# Side-chain chemistry at a RapZ C-terminal domain interface

How does a small helical protein grip a surface that mixes charged, polar and nonpolar groups? The site considered here, on a RapZ C-terminal domain-containing protein from Hyphomicrobiales, spans a helix, a strand and nearby loops. Its arginines offer both charges and aliphatic stems, its histidine can pack or hydrogen-bond, and any polar group that a binder covers must give up water. All structures here are computed, so read every effect on binding as a prediction rather than a measurement.

Target sequence: MIRLVSFGRKHPQPERRPDRIVDCRSLPNPHREPRLRPLTGLDSAVQTYVARSRGFTRIAEHVVATVTDGDEVAFACYGGRHRSVAVAELVADRLRGKGFDVAVEHLDLGC

Starting binder, 81 residues: DLLRRFARAKDPRERRRYFHEIMQQILINPEGSEARLRRLLRLAEKVFSRAFFRIIYRFFRRQGLDALAEVVREAIREMEQ

A model of the two together, with the target as the first chain:
């Protein structure tokens, strides 16, 4: 099983130490779009917005190419509601499409 | 400096975390990163297998990052010496 975890840097850091932290703060920020602002990274509109960038494709494909079974990969942005959630969900979909068993946890989504 | 932190890290899991953090910085802004990637790979040969370097090579090729792929290929050749 691969574990994917999302969180926000403005919140207390999780006590667990992941095998890798993916910084999502360089990706397009959905907060700049008024229509996306009330949504979360679970919404397809936010996922589409984040996935348009070349930076997303490179980051996501690097994780997919290099992760091993049993790894925990964390995804972090500032707020933990949009970018890190969206990237974690999109990476999970890609890994599941390759036959991996994937668990996803969003630590700061419910704020 | 992340490269300095990578070079000094003793814990294998911490070393892998630094590697991926530096790699992510390169992927965000790959233009002109050949020298930084070369230094990273020199340190990483003590951490990762040659087979892992081949995965990275193929990844850079798939992304159209041929200059960076060539840096990885050179590193693999040096490991085979």

Helix 2 of the binder runs from the target's Arg17–Asp19 loop, along the strand at Arg20–Asp23, to Arg58 and His62 on the target helix. Binder helix 4 lies against that same helix, between Arg58 and Thr66. Each variant is made from the running best and compared with it, and mutations always refer to the binder.

## Pro30Ala/Ile55Gly

This pair scores far below the starting design. Loop residue 30 only grazes target Arg58, whether proline or alanine. On helix 4, Ile55 rests against target Ala65, a contact that glycine cannot keep. The pose shifts, and binder Met23 leaves target His62. Glycine removes nonpolar surface and tends to destabilize helices, but the two mutations cannot be judged separately here.

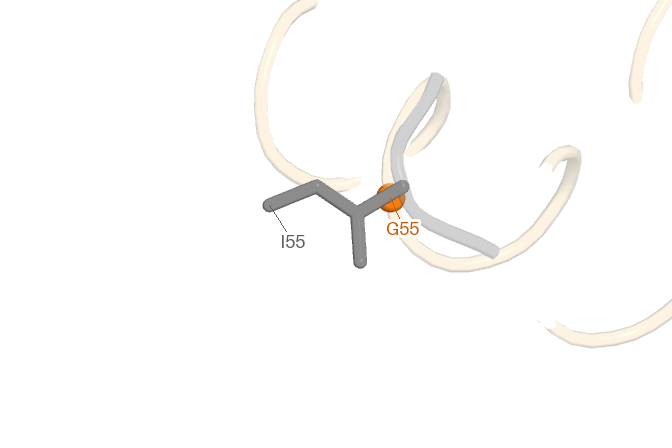
Ile55Gly, with the old binder laid onto the new pose and no target residue near enough to draw; close-ups show old side chains in gray, new ones in orange and target residues in blue. Each close-up shows one of several predicted models, with close polar atoms joined by dashes; the description keeps to bonds found in a majority of the models.

## Glu14Asp/Met23Leu

With these two helix 2 mutations, the modelled interface deteriorates sharply. Asp14 forms a salt bridge with target Arg17, where Glu14 has no lasting contact, and Leu23 touches target His62 as methionine does. However, binder Gln24 loses its packing with target Asp23, and binder Phe59 with target Arg58. Branched leucine may fit less easily than flexible methionine, although this pair alone cannot establish that.

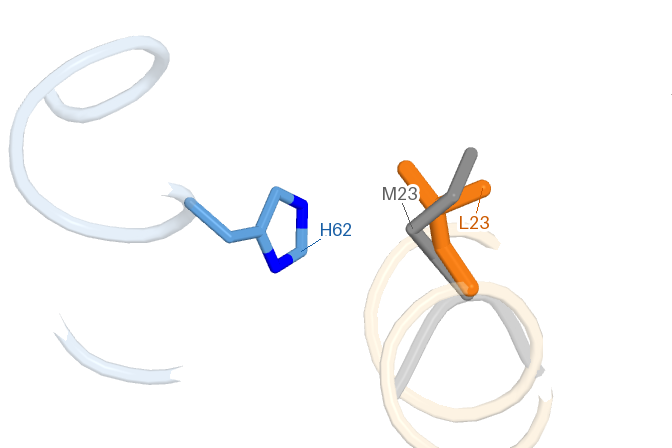
Met23Leu beside target His62.

## Gln63Ile/Leu65Ile

The double substitution is predicted to be neutral. Gln63 on helix 4 and Leu65 in the following loop both lie against target Arg58. The isoleucines keep those contacts, and Ile63 also reaches target Glu61, while binder Phe59 loses touch with Arg58. Gains and losses may offset each other, and the starting design remains the running best.

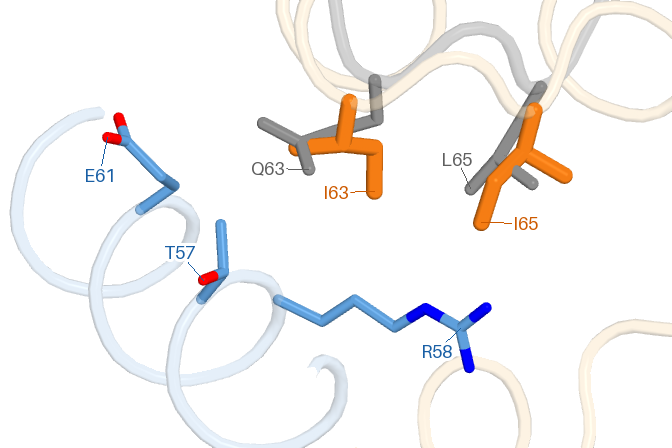
Gln63Ile/Leu65Ile near target Thr57, Arg58 and Glu61.

## His20Tyr/Glu21Gln

This variant ranks higher and becomes the running best. On helix 2, His20 hydrogen-bonds to target Arg20 and His62. Tyr20 gives up those bonds in this model and packs against both residues, while the backbone of binder Leu27 gains a hydrogen bond to target Arg58. A larger ring plausibly suits the flat faces of arginine and histidine. Residue 21 makes no persistent contact in either form, but it loses a negative charge, so the credit belongs to the pair.

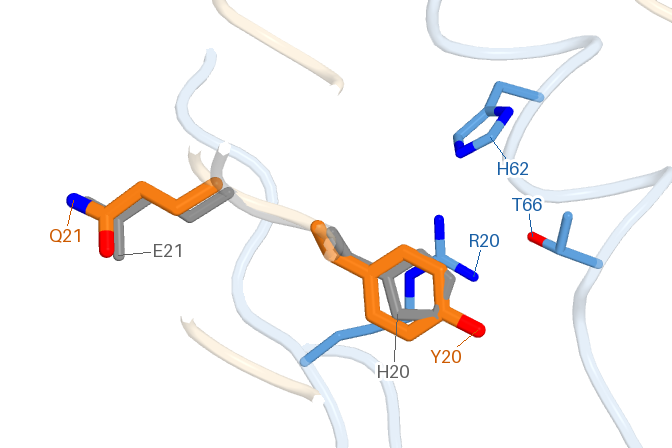
His20Tyr/Glu21Gln with target Arg20, His62 and Thr66.

## Arg13Glu

Reversing this charge on helix 2 is predicted to be strongly deleterious. Arg13 forms a salt bridge with target Asp19 and a hydrogen bond to the backbone of target Arg17. With glutamate, the binder can no longer be placed reliably. The likely reason is that a carboxylate replaces neither interaction and would repel Asp19.

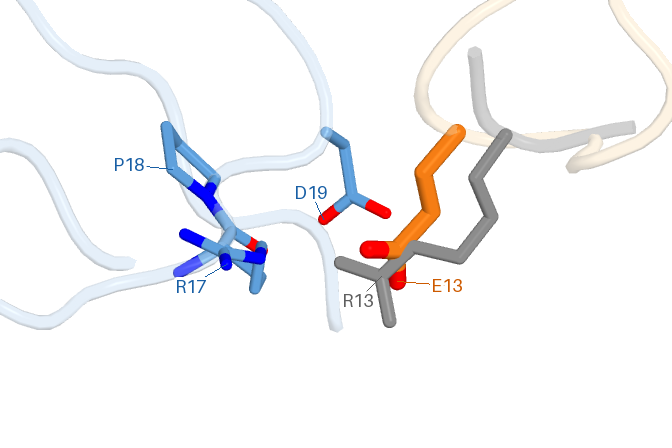
Arg13Glu, laid onto the earlier design's pose, near target Arg17, Pro18 and Asp19.

## Arg62Trp

The tryptophan variant scores below the running best. Arg62, on helix 4, only brushes target Ala65, and Trp62 finds no stable partner. The contacts explain little here, though exchanging a well-solvated charge for a large ring with nothing to cover may be unfavorable.

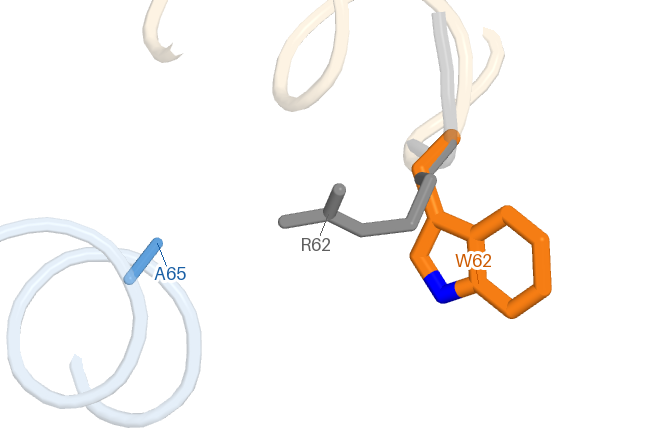
Arg62Trp near target Ala65.

## Gln63Tyr

Gln63Tyr ranks level with the running best and is not retained. Where glutamine lies along target Arg58, tyrosine contacts target Thr57 and Glu61 and hydrogen-bonds to the latter. Binder Ile28 also reaches target Ile59. A new hydrogen bond need not bring a net gain, perhaps because it replaces bonds to water.

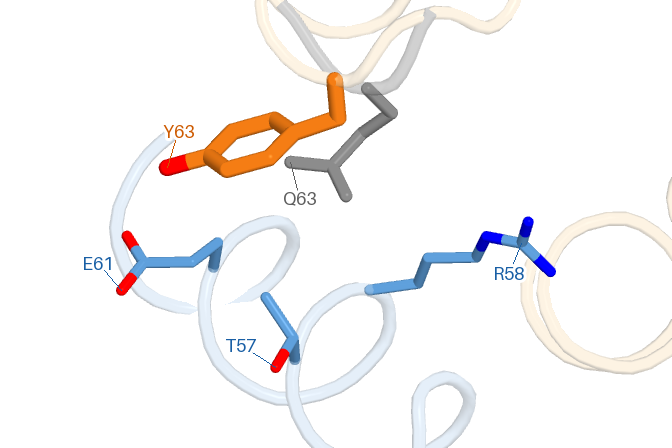
Gln63Tyr with target Thr57, Arg58 and Glu61.

## Ile55Leu

The modelled interface deteriorates when Ile55 becomes leucine. Isoleucine sits firmly against target Ala65, whereas its isomer only skims it. Binder Gln63 also loses target Arg58, and a new salt bridge from binder Arg16 to target Asp71 does not make up the difference. Since the two side chains are similarly hydrophobic, the result suggests that the position of the branch matters opposite a small methyl group.

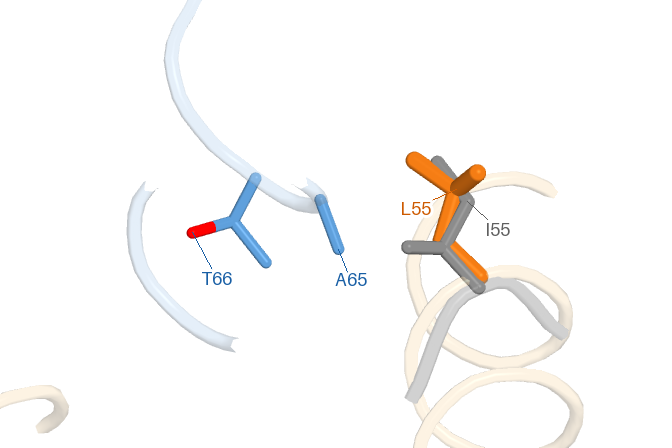
Ile55Leu near target Ala65 and Thr66.

## Arg13Ile/Pro30Ala

Together, these mutations rank far lower than the running best. No dependable pose emerges to replace the one in which Arg13 engages target Arg17 and Asp19 and Pro30 rests against target Arg58. Both substitutions at position 13 remove the positive charge and hydrogen-bond donors, which suggests a shared cause. Yet Pro30Ala also appears in two poorly ranked pairs and may contribute.

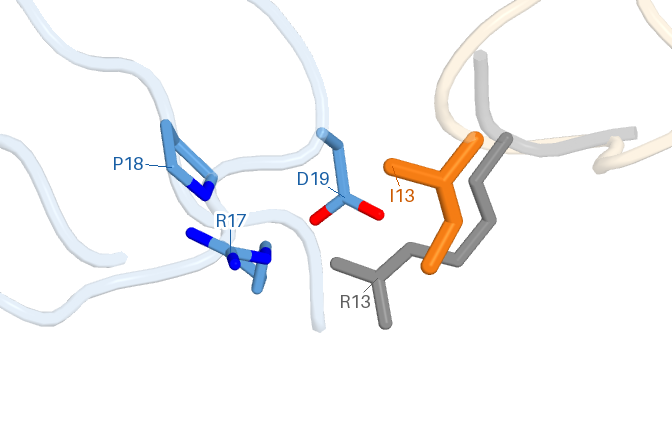
Arg13Ile, laid onto the earlier design's pose, near target Arg17, Pro18 and Asp19.

## Glu14Asp

On its own, Glu14Asp is predicted to be beneficial, and it is carried forward. The shorter acid forms a salt bridge with target Arg17 that glutamate does not. Binder Arg17 now packs against target Arg17 too, while binder Arg13 loses its hydrogen bond to that residue's backbone. Aspartate may sit better among these crowded arginines. The result also casts suspicion on Met23Leu in the earlier pair, although that pair was made before His20Tyr/Glu21Gln.

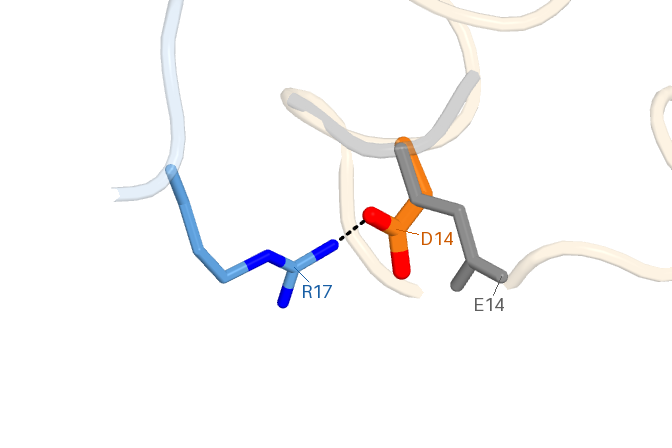
Glu14Asp beside target Arg17.

## Gln24Asn

Shortening this helix 2 amide improves the modelled interface, giving a new running best. Asn24 keeps the hydrogen bond to the backbone of target Asp23 and the contact with target Ile59, while shedding glutamine's packing against Asp23. Binder Ile28 gains a contact with Ile59 and a backbone hydrogen bond to target Arg58. One fewer methylene may let the end of the helix settle closer.

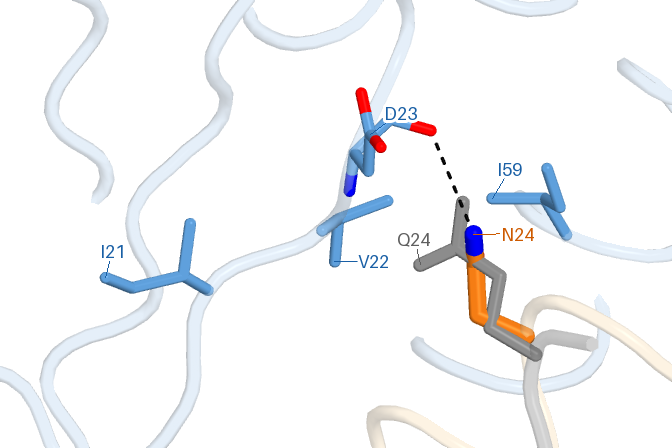
Gln24Asn with target Ile21, Val22, Asp23 and Ile59.

## Phe6Leu

This helix 1 mutation leaves the ranking essentially unchanged, and Phe6 stays. Neither side chain makes sustained contact with the target. Leucine preserves the position's nonpolar character, which is presumably enough for its role in the binder's own fold.

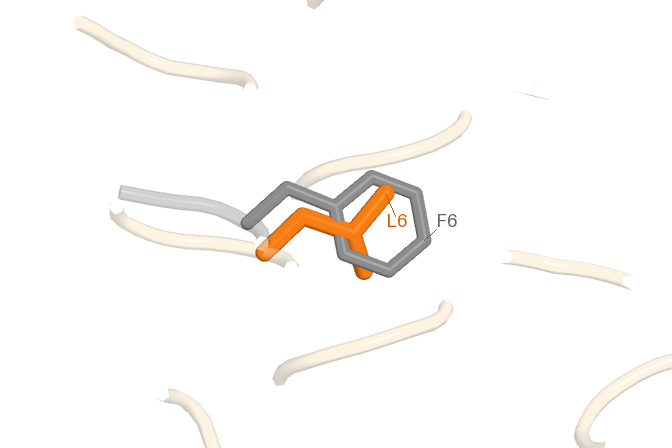
Phe6Leu, with no target residue close enough to draw.

## Phe52Asn

Asparagine at position 52 scores far below phenylalanine. The ring, on helix 4, covers target Thr66, and the small amide loses that contact without finding another. Threonine is polar, but it also presents a methyl group, and broad nonpolar cover seems to suit it. Asparagine may also support the binder's helix less well.

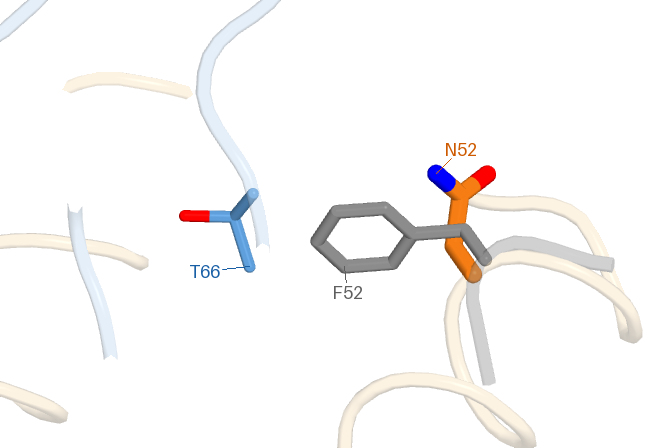
Phe52Asn near target Thr66.

## Asp14Lys

This charge reversal is predicted to be neutral, and Asp14 is kept. Lys14 has no regular partner, so the salt bridge to target Arg17 disappears. Nearby, binder Arg13 regains its hydrogen bond to the backbone of target Arg17, and binder Arg17 moves against target Asp19. The salt bridge therefore looks dispensable, perhaps because the neighbors compensate, and it may not fully explain the advantage of aspartate over glutamate.

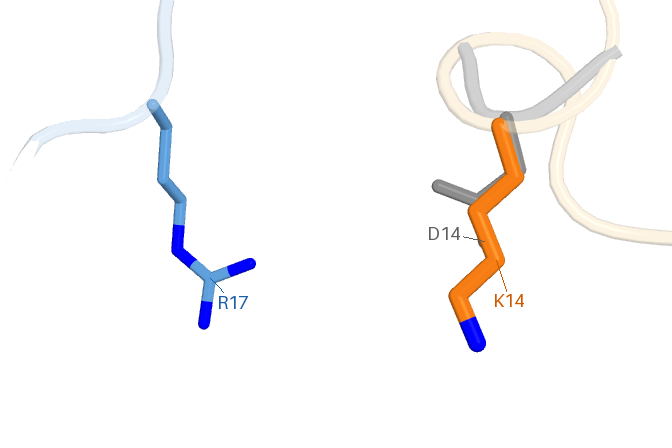
Asp14Lys near target Arg17.

## Tyr20Phe

Removing the hydroxyl makes no appreciable difference to the modelled interface. In the running best, Tyr20 hydrogen-bonds to target Arg20 as well as packing against it and target His62. Phe20 retains only the packing, which suggests that the ring does most of the work. Tyrosine remains in place.

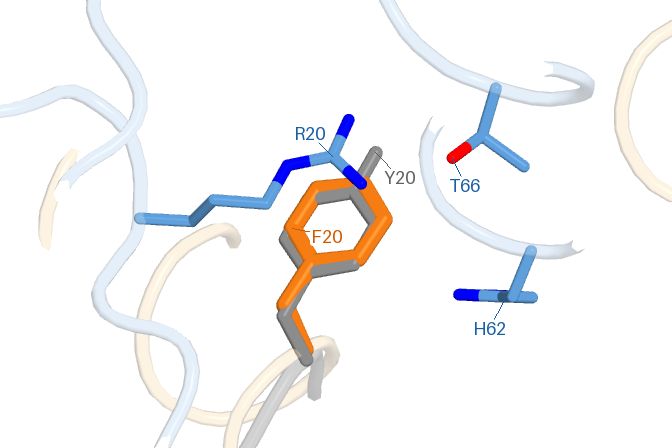
Tyr20Phe with target Arg20, His62 and Thr66.

## Ser33Ala

Ser33Ala is predicted to be highly deleterious. Neither residue at this loop position holds a contact with the target. Even so, the backbones of binder Leu27 and Ile28 lose their hydrogen bonds to target Arg58, and binder Pro30 loses its packing there. The effect appears indirect: the serine may help shape the loop that presents these groups to Arg58.

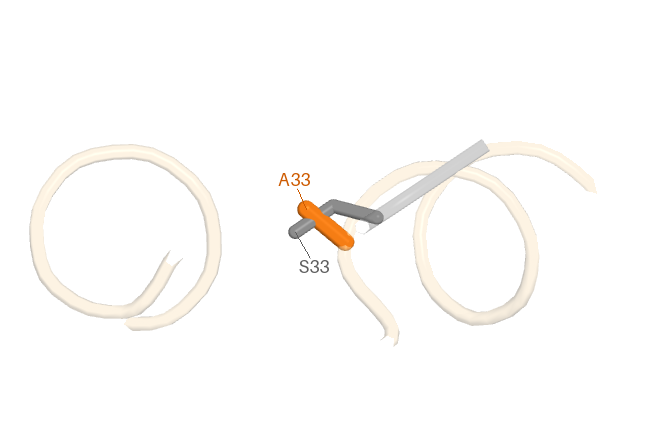
Ser33Ala, with no target residue close enough to draw.

## Met23His

The histidine variant ranks much lower. His23 keeps methionine's contact with target His62 and adds a hydrogen bond to it, but binder Ile28 loses its backbone bond to target Arg58, and the two Arg17 side chains no longer pack together. A rigid polar ring may disturb the seating of helix 2. Taken with the leucine-containing pair, this suggests that the spot favors a flexible, unbranched, nonpolar chain.

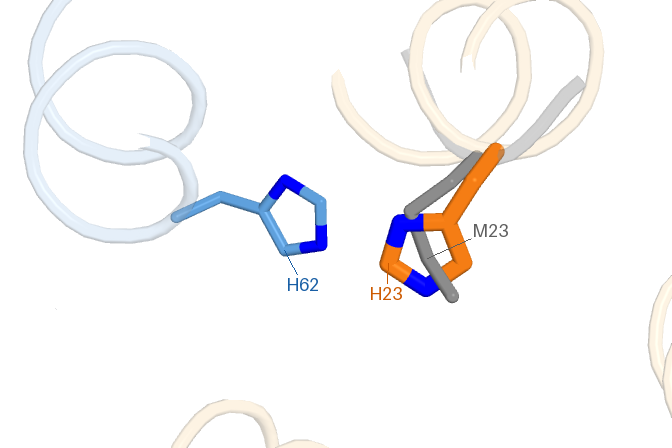
Met23His beside target His62.

## Phe59Met

Methionine here scores about the same as phenylalanine and is not adopted. Phe59, on helix 4, spans target Arg58, Glu61 and His62. Met59 keeps the latter two, and binder Gln63 gains a hydrogen bond to Glu61. Nonpolar bulk appears sufficient at this position, even without an aromatic ring.

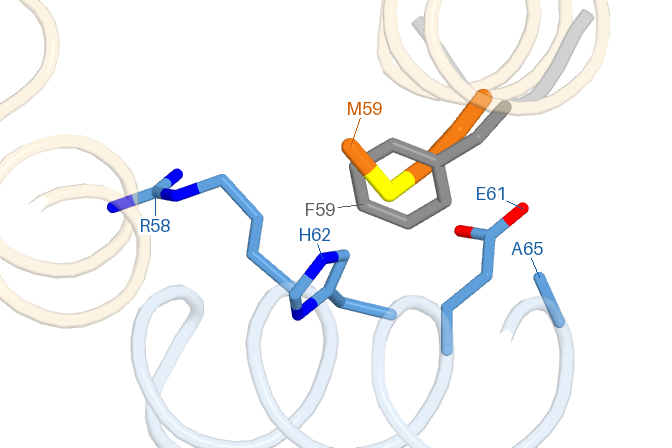
Phe59Met with target Arg58, Glu61, His62 and Ala65.

## Asn24Ser/Gln63Met

The modelled interface deteriorates with this combination. Ser24 lacks asparagine's hydrogen bond to the backbone of target Asp23 and makes only glancing contact with target Val22 and Ile59. Met63 keeps glutamine's contact with target Arg58 and adds Glu61. Because position 63 tolerates other substitutions, a serine too short to reach its partner is the likelier cause, though it is not tested alone.

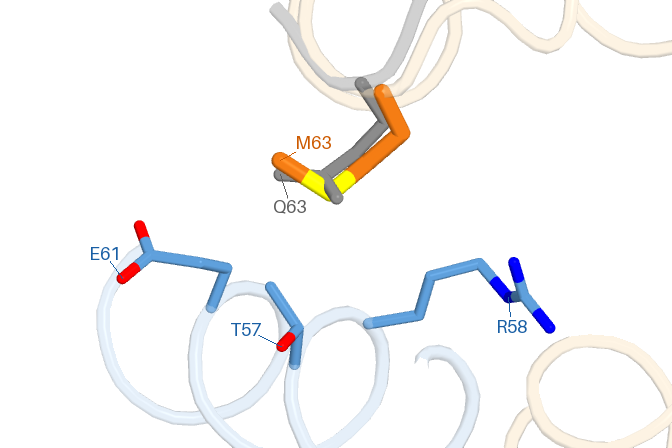
Gln63Met near target Thr57, Arg58 and Glu61.

## The resulting design

The overall best design carries Glu14Asp/His20Tyr/Glu21Gln/Gln24Asn. It ranks far higher than the starting binder, and its interface is predicted with confidence.

Final sequence: DLLRRFARAKDPRDRRRYFYQIMNQILINPEGSEARLRRLLRLAEKVFSRAFFRIIYRFFRRQGLDALAEVVREAIREMEQ

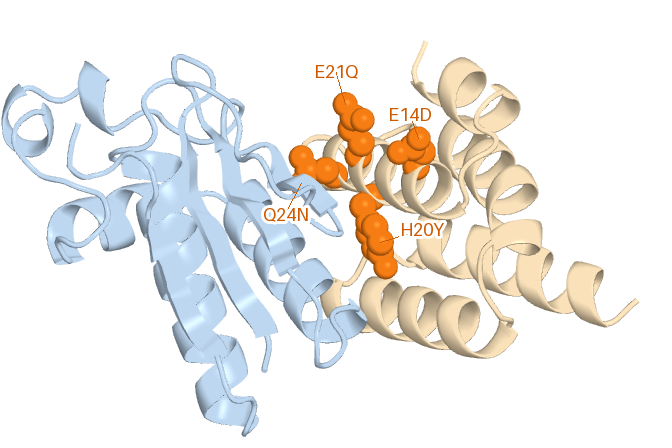
The whole final complex, with the target in pale blue, the binder in pale orange and side chains that differ from the start as orange spheres.

## What this target wants from a binder

On binder helix 2, the predictions favor an aromatic ring at position 20, tyrosine or phenylalanine, against target Arg20 and His62, with methionine at 23 also covering His62. At 24 they favor asparagine, which reaches the backbone of target Asp23 with less bulk than glutamine. Binder Leu27, Ile28 and Pro30 gather around target Arg58, offering nonpolar contact and two backbone hydrogen bonds, and Ser33 appears to support that arrangement indirectly.

Near the target's Arg17–Asp19 loop, arginine is favored at binder position 13. That evidence comes from earlier designs, since its salt bridge to Asp19 is not among the final model's contacts. Position 14 does better with aspartate than glutamate, but also accepts lysine.

On helix 4, the models favor nonpolar side chains of suitable shape: phenylalanine at 52 over target Thr66, isoleucine at 55 against target Ala65, and phenylalanine or methionine at 59 across target Glu61 and His62. Position 63 is permissive.

The predictions argue against replacing Arg13 or Ser33, placing histidine at 23 or asparagine at 52, reshaping Ile55, or adding tryptophan at 62. Leucine at 23, serine at 24 and alanine at 30 are suspect, but appear only in pairs. Across the site, an extra hydrogen bond or salt bridge is a poor guide by itself, and the models favor changes that preserve close packing along the target helix.